User: A phenylalanine on one helix of my target, an EAL domain-containing protein from Acidithiobacillus, sits among several side chains of a 79-residue minibinder. How do mutations change this interface?

Target: LDDVGSAYSSLLRIKDLPIDEIKLDQSFIRSLEQRPQDLHFVGTIQDLAAGMGVDLVVEGVETEDILDAIIVTGAQFLQGYAIAKPMPLSELQAFLQRPPCHGRPHPTSLLGFYAKQIAAHNALKKAILHTPHLIDYVAVADATICPGHNHIRRLGIGDHKRLERLHQEYHRSIAAMGERSISSPNNGDWSDVDSAENAFEQAIIGAYWYKKMEDGNPACEAEKPT

Starting binder: RVRARLEFIRDVLDRLGSDNPGMRGFKEIVELFLEEVDDDEEFEDLIFALMELLKYFIRNGEGRDDISLEIRNKPPSSS

In silico complex, binder last:
């Protein structure tokens, strides 16, 4: 059994909870494109649902960007595509005819990339808190081997170098925190990591808003003849 | 120590005073765990998730009526 990856399964030793599922309402999900920071909430609720052994059902998935972000958060059951009942994610992807890409193309959007960073940060923070001795901090410190490095380069942002710098600063900060946690496992000061993560997240959000403005500019598309 | 941390989270949520549907759902989850969890159990992953959720509500939760958490109870004890 996977003891580290099954830390949430150890919560199944809690007495039977009277809960079958947690559901996120469509009004919240529809607002994610306007308030991408709310993906912190989605990611945290998914982590909580997994730890409780209950399903997270997400309603109102109506755009590809939201679908990409929700897939990245790990939600297993989705509603909102005129579907009478929740379905497993694998069935939903087949239903939507999403291509099975060689590179496993998630995230495919800036919103999905933002969700990915949130999830990856939380996962790494948990790993440092639980098993700091098992982590290769030389590798963690090097952002260029993180899958996010390639995602930044593919985002099409004019100044991707700022995102790359902030990404590297994040990796250095969390690696340093992890190394300190080996000798002092628990009450370390995470403020440097929190600041670096926030700066990186704000830069991703900025790129998301810039791209959203470009996509909504009709002048760029009015030049095309039919 | 799990119970004390759950009680801390509950007390902070009560002081925030927000009454939106997301906050109510979060309070319900915390109360459920206070009823079910013994102090001598190790639930560090649960506490981590609850603390991150608390941080979210501290930073973003006031005045949010568009957050809704619904908890579906298991059906077998339904009357």
């Amino acid at each position: 059994l996977d003891d580290v990856g099954s830390a949430y399964s150890s919560l199944l030793r809690i007495k039977d909870l009277p809960i079958d599922e947690i559901k996120l309402d469509q009004s919240f999900i529809r607002s994610l494109e306007q308030r991408p920071q709310d993906l912190h909430f989605v990611g945290t609720i998914q982590d909580l649902a997994a730890g409780m052994g209950v399903d997270l059902v997400v309603e109102g998935v109506e755009t590809e960007d939201i679908l990409d972000a929700i897939i990245v958060t790990g939600a297993q059951f989705l509603q909102g595509y005129a579907i009478a009942k929740p379905m497993p994610l694998s069935e939903l992807q087949a239903f939507l005819q999403r291509p099975p890409c060689h590179g496993r193309p998630h995230p495919t959007s800036l919103l999905g990339f933002y969700a990915k960073q949130i999830a990856a940060h939380n996962a790494l923070k948990k790993a440092i808190l639980h098993t700091p001795h098992l982590i290769d901090y030389v590798a963690v410190a090097d952002a260029t081997i993180c899958p996010g490095h390639n995602h930044i380069r593919r985002l099409g942002i004019g100044d991707h170098k700022r995102l790359e710098r902030l990404h590297q600063e994040y990796h250095r900060s969390i690696a340093a925190m992890g190394e300190r946690s080996i000798s002092s496992p628990n009450n370390g000061d995470w403020s440097d990591v929190d600041s670096a993560e926030n700066a990186f997240e704000q830069a991703i959000i900025g790129a998301y808003w810039y791209k959203k403005m470009e996509d909504g500019n009709p002048a760029c598309e009015a030049e095309k003849p039919t | 120590r799990v119970r004390a941390r759950l009680e801390f989270i509950r007390d902070v949520l009560d002081r925030l005073g927000s009454d939106n549907p997301g906050m109510r759902g979060f309070k319900e989850i915390v109360e459920l765990f206070l009823e079910e969890v013994d102090d001598d159990e190790e639930f560090e992953d649960l506490i981590f998730a609850l603390m991150e959720l608390l941080k979210y509500f501290i930073r973003n939760g006031e005045g949010r009526d568009d957050i809704s958490l619904e908890i579906r109870n298991k059906p077998p004890s339904s009357s």

Advisor: That is target F41, part of a hydrophobic surface with I45 and L48 that the binder's third helix covers. Nearby, a binder strand pairs with target residues D20 to K23. All structures and binding outcomes here come from computation, not measurement. Each variant is compared with the parent, the best design so far.

User: What does E52D+Y56G do in the third helix?

Advisor: It scores below the parent, and no reliable bound arrangement emerges. In the parent, binder Y56 rests on target F41 and hydrogen-bonds to target D38, while binder E52 only grazes the surface. Glycine removes the ring and tends to destabilize helices, a plausible cause, though the two mutations are not separated.

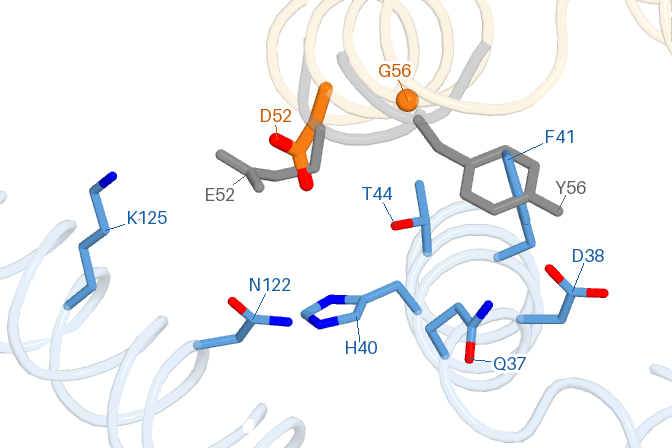
Y56G and E52D near target D38, F41 and T44, with old side chains gray, new ones orange and target residues blue. Each close-up shows one of several predicted models, with close polar atoms joined by dashes; only those that persist from model to model count as bonds in the text.

User: And L46I+A49D, in the same helix?

Advisor: This variant far outperforms the parent in silico and replaces it. Binder A49 packs on target L48; aspartate keeps that contact, adds target D47 and forms a salt bridge with target K126. The bridge may outweigh the repulsion from D47. Binder I46 makes only light contact with target L48 and G51, but neither mutation can be credited alone.

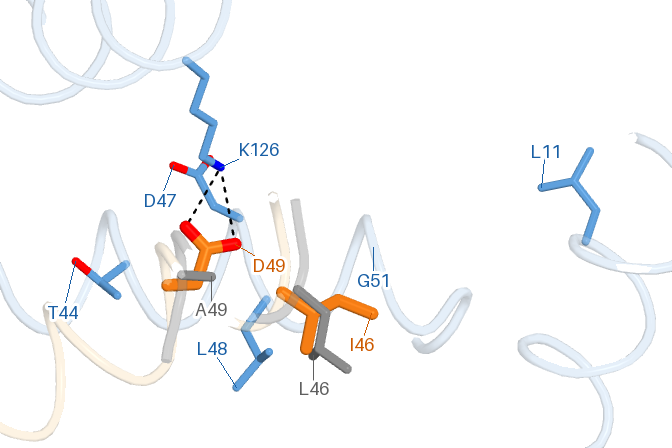
A49D and L46I beside target D47, L48, G51 and K126.

User: What about I46W?

Advisor: It scores about level with the parent, so isoleucine stays. The tryptophan reaches target I14, but binder I29 loses target L48, and binder K74 loses a hydrogen bond to the target K15 backbone. Gain and losses may cancel.

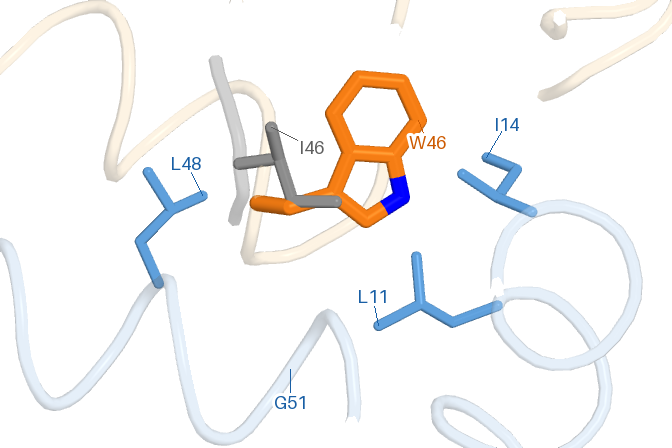
I46W among target L11, I14, L48 and G51.

User: How does E70D fare in the strand?

Advisor: It scores above the parent and is carried forward. Both residues make a backbone hydrogen bond with target K23. The shorter aspartate sits near the like-charged target D25, and binder S68 stops packing on that residue, so the contacts do not explain the gain.

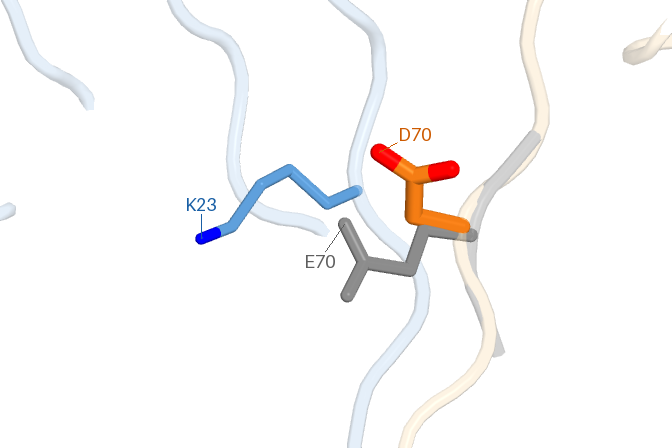
E70D next to target K23.

User: What happens with E42F+D49K?

Advisor: The variant falls far below the parent in silico. Binder F42, in a loop that had no steady contact at this position, reaches target I14. Binder K49 still packs on target D47 and L48 but loses the bridge to K126, and the binder's contacts from D45 to target H130 and from F48 to target K125 disappear. Position 49 may need its negative charge, although E42F could contribute.

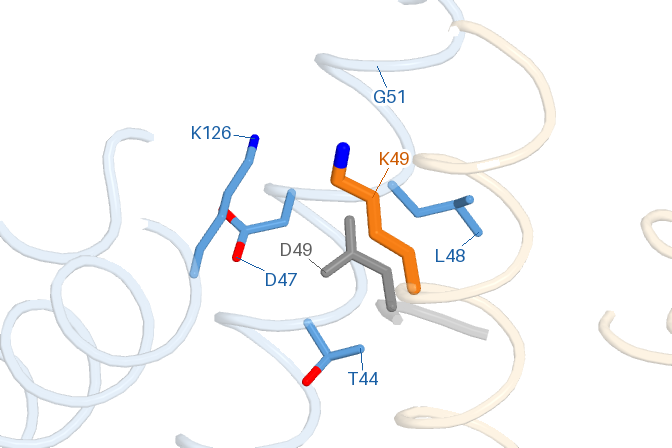
D49K beside target D47, L48 and K126.

User: And F57Y+N73F?

Advisor: The predictions barely separate it from the parent, which stays. In the third helix, tyrosine covers target F41 as phenylalanine does. In the strand, binder F73 packs on target I19, which asparagine only brushes, but the added hydrophobic contact brings no clear benefit.

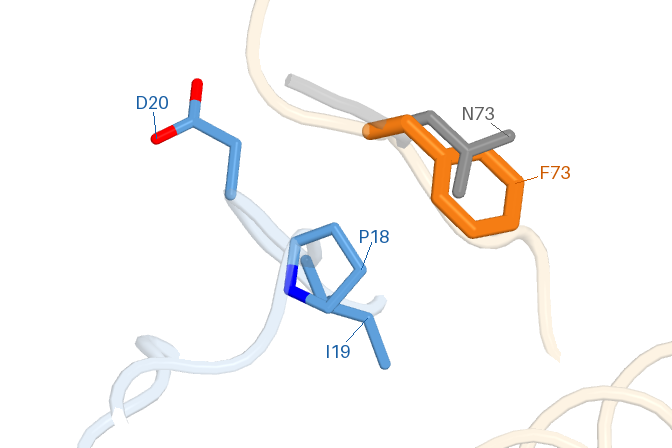
N73F near target P18, I19 and D20.

User: What does L32A+Y56W do?

Advisor: It outperforms the parent in silico and becomes the new one. In the second helix, alanine still packs on target P18 and I19. Binder W56 gives up tyrosine's hydrogen bond to target D38 but stays on F41, where a broader ring may fit well. Binder D49 also gains a hydrogen bond to the target L48 backbone, and binder L69 reaches target L24. Either mutation could be responsible.

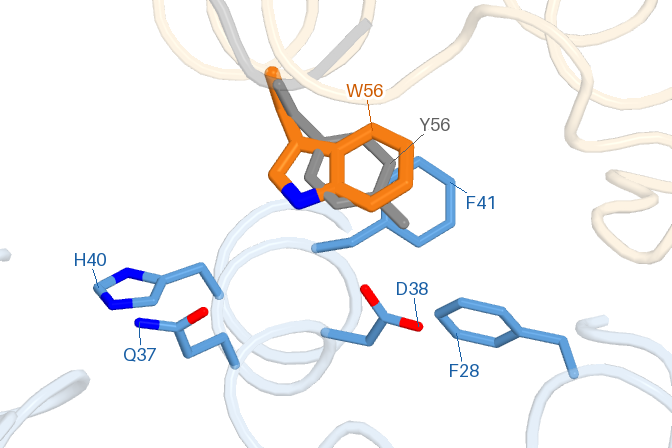
Y56W near target F28, D38 and F41.

User: How about F33V+E36Y in the second helix?

Advisor: It scores much like the parent and is not kept. Binder F33 packs on target L17 and M52, whereas valine hardly reaches L17. Binder Y36 extends glutamate's contact with target L17 to D16 and P18, perhaps making up the difference.

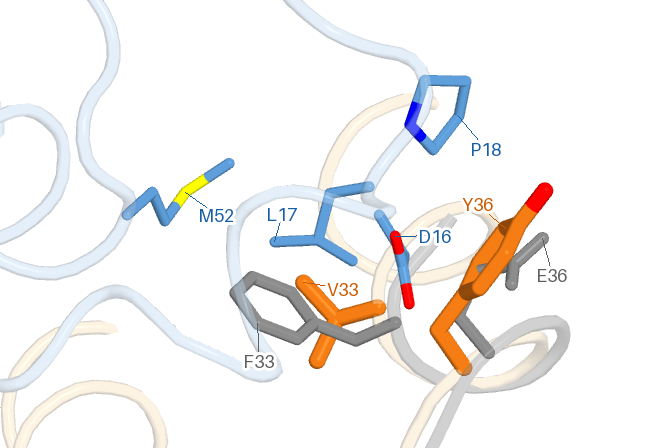
E36Y and F33V around target D16, L17, P18 and M52.

User: And F48Y in the third helix?

Advisor: The predicted result is essentially a tie, so phenylalanine remains. Its ring lies against target K125, K126 and L129, and tyrosine retains K126 and L129. Lysine's long hydrocarbon stem can support either ring, and the hydroxyl adds no evident bond.

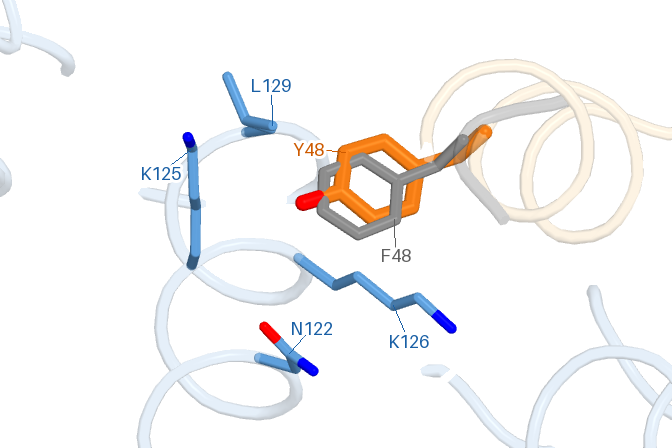
F48Y beside target K125, K126 and L129.

User: What comes of I71R+R72W in the strand?

Advisor: It underperforms the parent by a wide margin in silico. Binder I71 packs on target I19 and I22; arginine keeps only I19 and brings charge to a hydrophobic patch. Binder W72 packs on target E21 and I22 but loses arginine's salt bridges and backbone hydrogen bonds with D20 and E21. Disrupted strand pairing is a likely explanation, with neither mutation isolated.

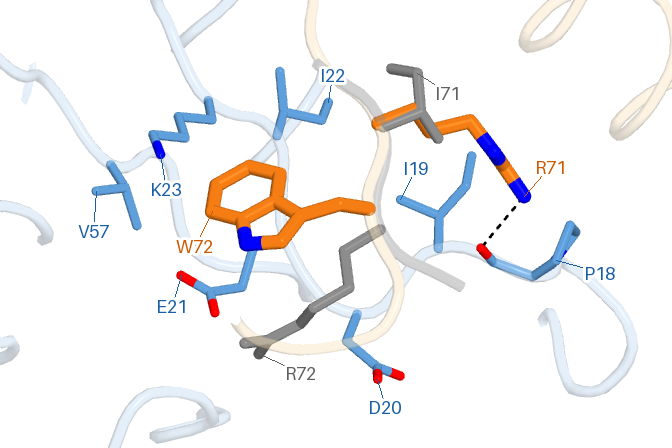
R72W and I71R along target I19, D20, E21 and I22.

User: What about S68R, in the loop before the strand?

Advisor: It scores on a par with the parent, and serine stays. Both residues pack on target D25 and hydrogen-bond to it backbone to backbone, which needs no particular side chain. Arginine forms no salt bridge despite the neighboring acid.

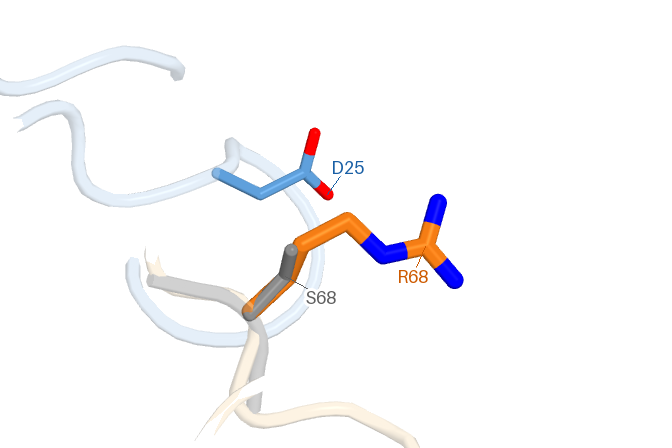
S68R next to target D25.

User: And F33V+D66Y?

Advisor: This pair scores below the parent. Binder V33 again makes only faint contact, here with target L17 and M52. In the loop, binder Y66 trades a salt bridge with target R35 for packing on F28 and R35 and hydrogen bonds to R35 and D38. These apparently fail to offset the lost bridge, the thinner packing at position 33, or both.

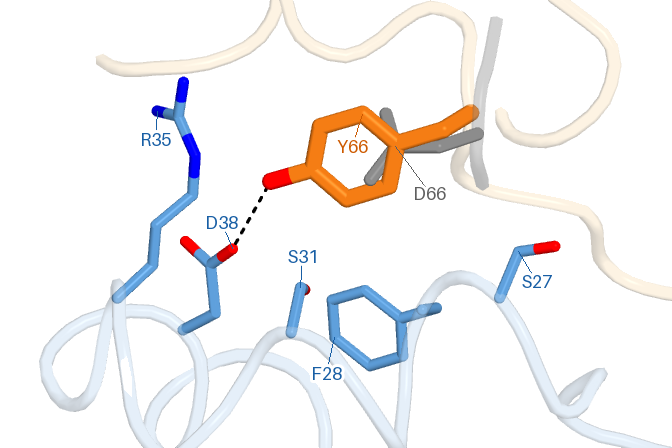
D66Y near target F28, R35 and D38.

User: How does F48Y+L69V compare?

Advisor: It underperforms the parent in silico. Binder Y48 again loses target K125, but that mutation alone makes little difference, which points to L69V in the strand. Leucine touches target L24, F41 and I45, while the shorter valine misses L24 and probably leaves the pocket underfilled.

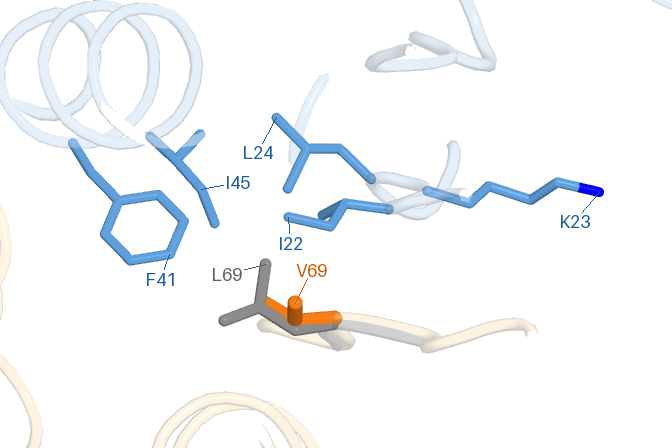
L69V among target L24, F41 and I45.

User: What does E36Y+E52K give?

Advisor: It scores roughly even with the parent, which is retained. Binder Y36 adds target P18 to its L17 contact, and binder K52 hydrogen-bonds to target N122, where glutamate merely skims T44. Meanwhile binder E44 leaves target H130 and binder D49 loses its bond to the target L48 backbone, possibly balancing the additions.

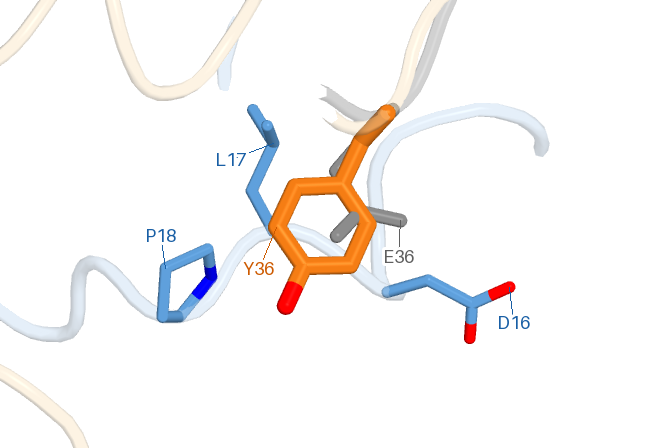
E36Y beside target D16, L17 and P18.

User: And E41R+E52D?

Advisor: The variant lands below the parent in silico. Binder position 41, in a loop, has no lasting target contact with either residue, and position 52 just skims target T44 either way. Binder D49 loses its bond to the target L48 backbone, but so it does in variants that tie. The contacts leave this drop unexplained.

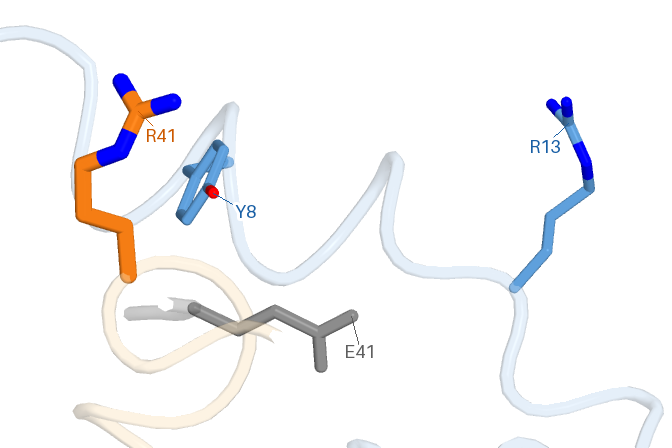
E41R with target Y8 and R13.

User: What about F33L?

Advisor: It scores about the same as the parent and is not adopted. Leucine keeps target M52 and loses L17, while binder I29 picks up target I22. An aromatic ring seems dispensable at this position.

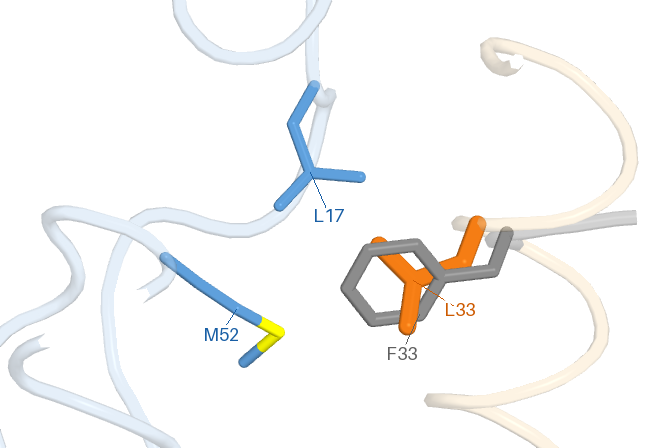
F33L near target L17 and M52.

User: How does E36Y+R72K do?

Advisor: The predictions show no clear change, so the parent stands. Binder Y36 packs on target D16 as well as L17. Binder K72 loses the salt bridges with target D20 and E21 but preserves the backbone hydrogen bonds. Set beside I71R+R72W, this suggests that pairing matters more than the bridges, unless Y36 masks a cost.

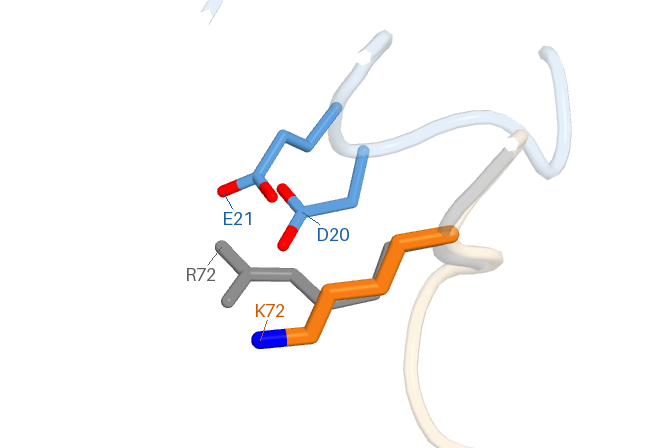
R72K beside target D20 and E21.

User: And D66Y+S68V?

Advisor: It scores far below the parent. Binder Y66 again loses the salt bridge to target R35, despite packing on F28 and R35 and hydrogen-bonding to S27 and D38. Binder V68 keeps serine's contacts with target D25. Both variants containing D66Y underperform, which implicates the lost bridge, though valine's branched side chain might also strain the loop.

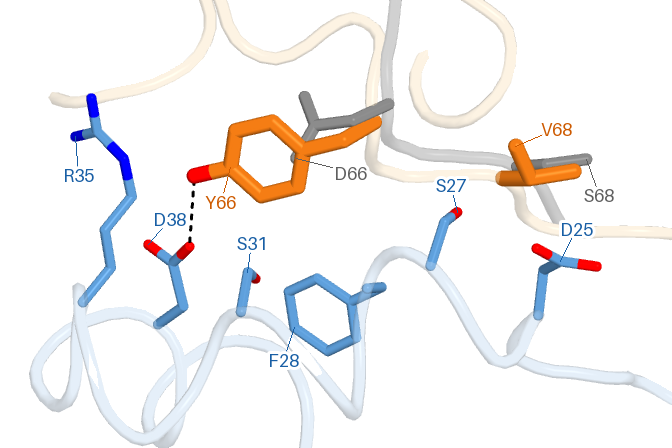
D66Y and S68V near target D25, F28, R35 and D38.

User: Which design comes out best overall?

Advisor: The one carrying L32A+L46I+A49D+Y56W+E70D. It scores far above the starting binder, and its interface is predicted with confidence.

Final binder: RVRARLEFIRDVLDRLGSDNPGMRGFKEIVEAFLEEVDDDEEFEDIIFDLMELLKWFIRNGEGRDDISLDIRNKPPSSS

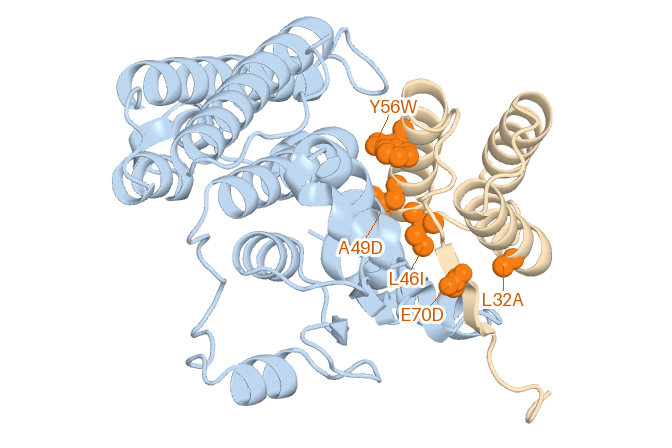
The whole final complex, with the target pale blue, the binder pale orange and side chains that differ from the start as orange spheres.

User: So what does this target want from a binder?

Advisor: The predictions favor hydrophobic cover over target F41, I45 and L48, supplied by binder L50, L53, aromatic rings at 56 and 57, I67 and a leucine at 69 long enough to reach target L24. They favor a strand paired backbone to backbone with target D20 to K23, with binder I71 against target I19 and I22, arginine or lysine at 72, and aspartate at 70.

Around this core, the favored binder has aspartate at 49 facing target K126, aspartate at 66 facing target R35, and an aromatic ring at 48 against target K126 and L129. Extra bulk at binder positions 36, 46, 68 and 73 brings no clear predicted gain.

The mutations to avoid, mostly inferred from paired changes, are glycine at 56, lysine at 49, tyrosine at 66, valine at 69, and arginine at 71 together with tryptophan at 72. Aspartate at 52 also appears only in variants that underperform.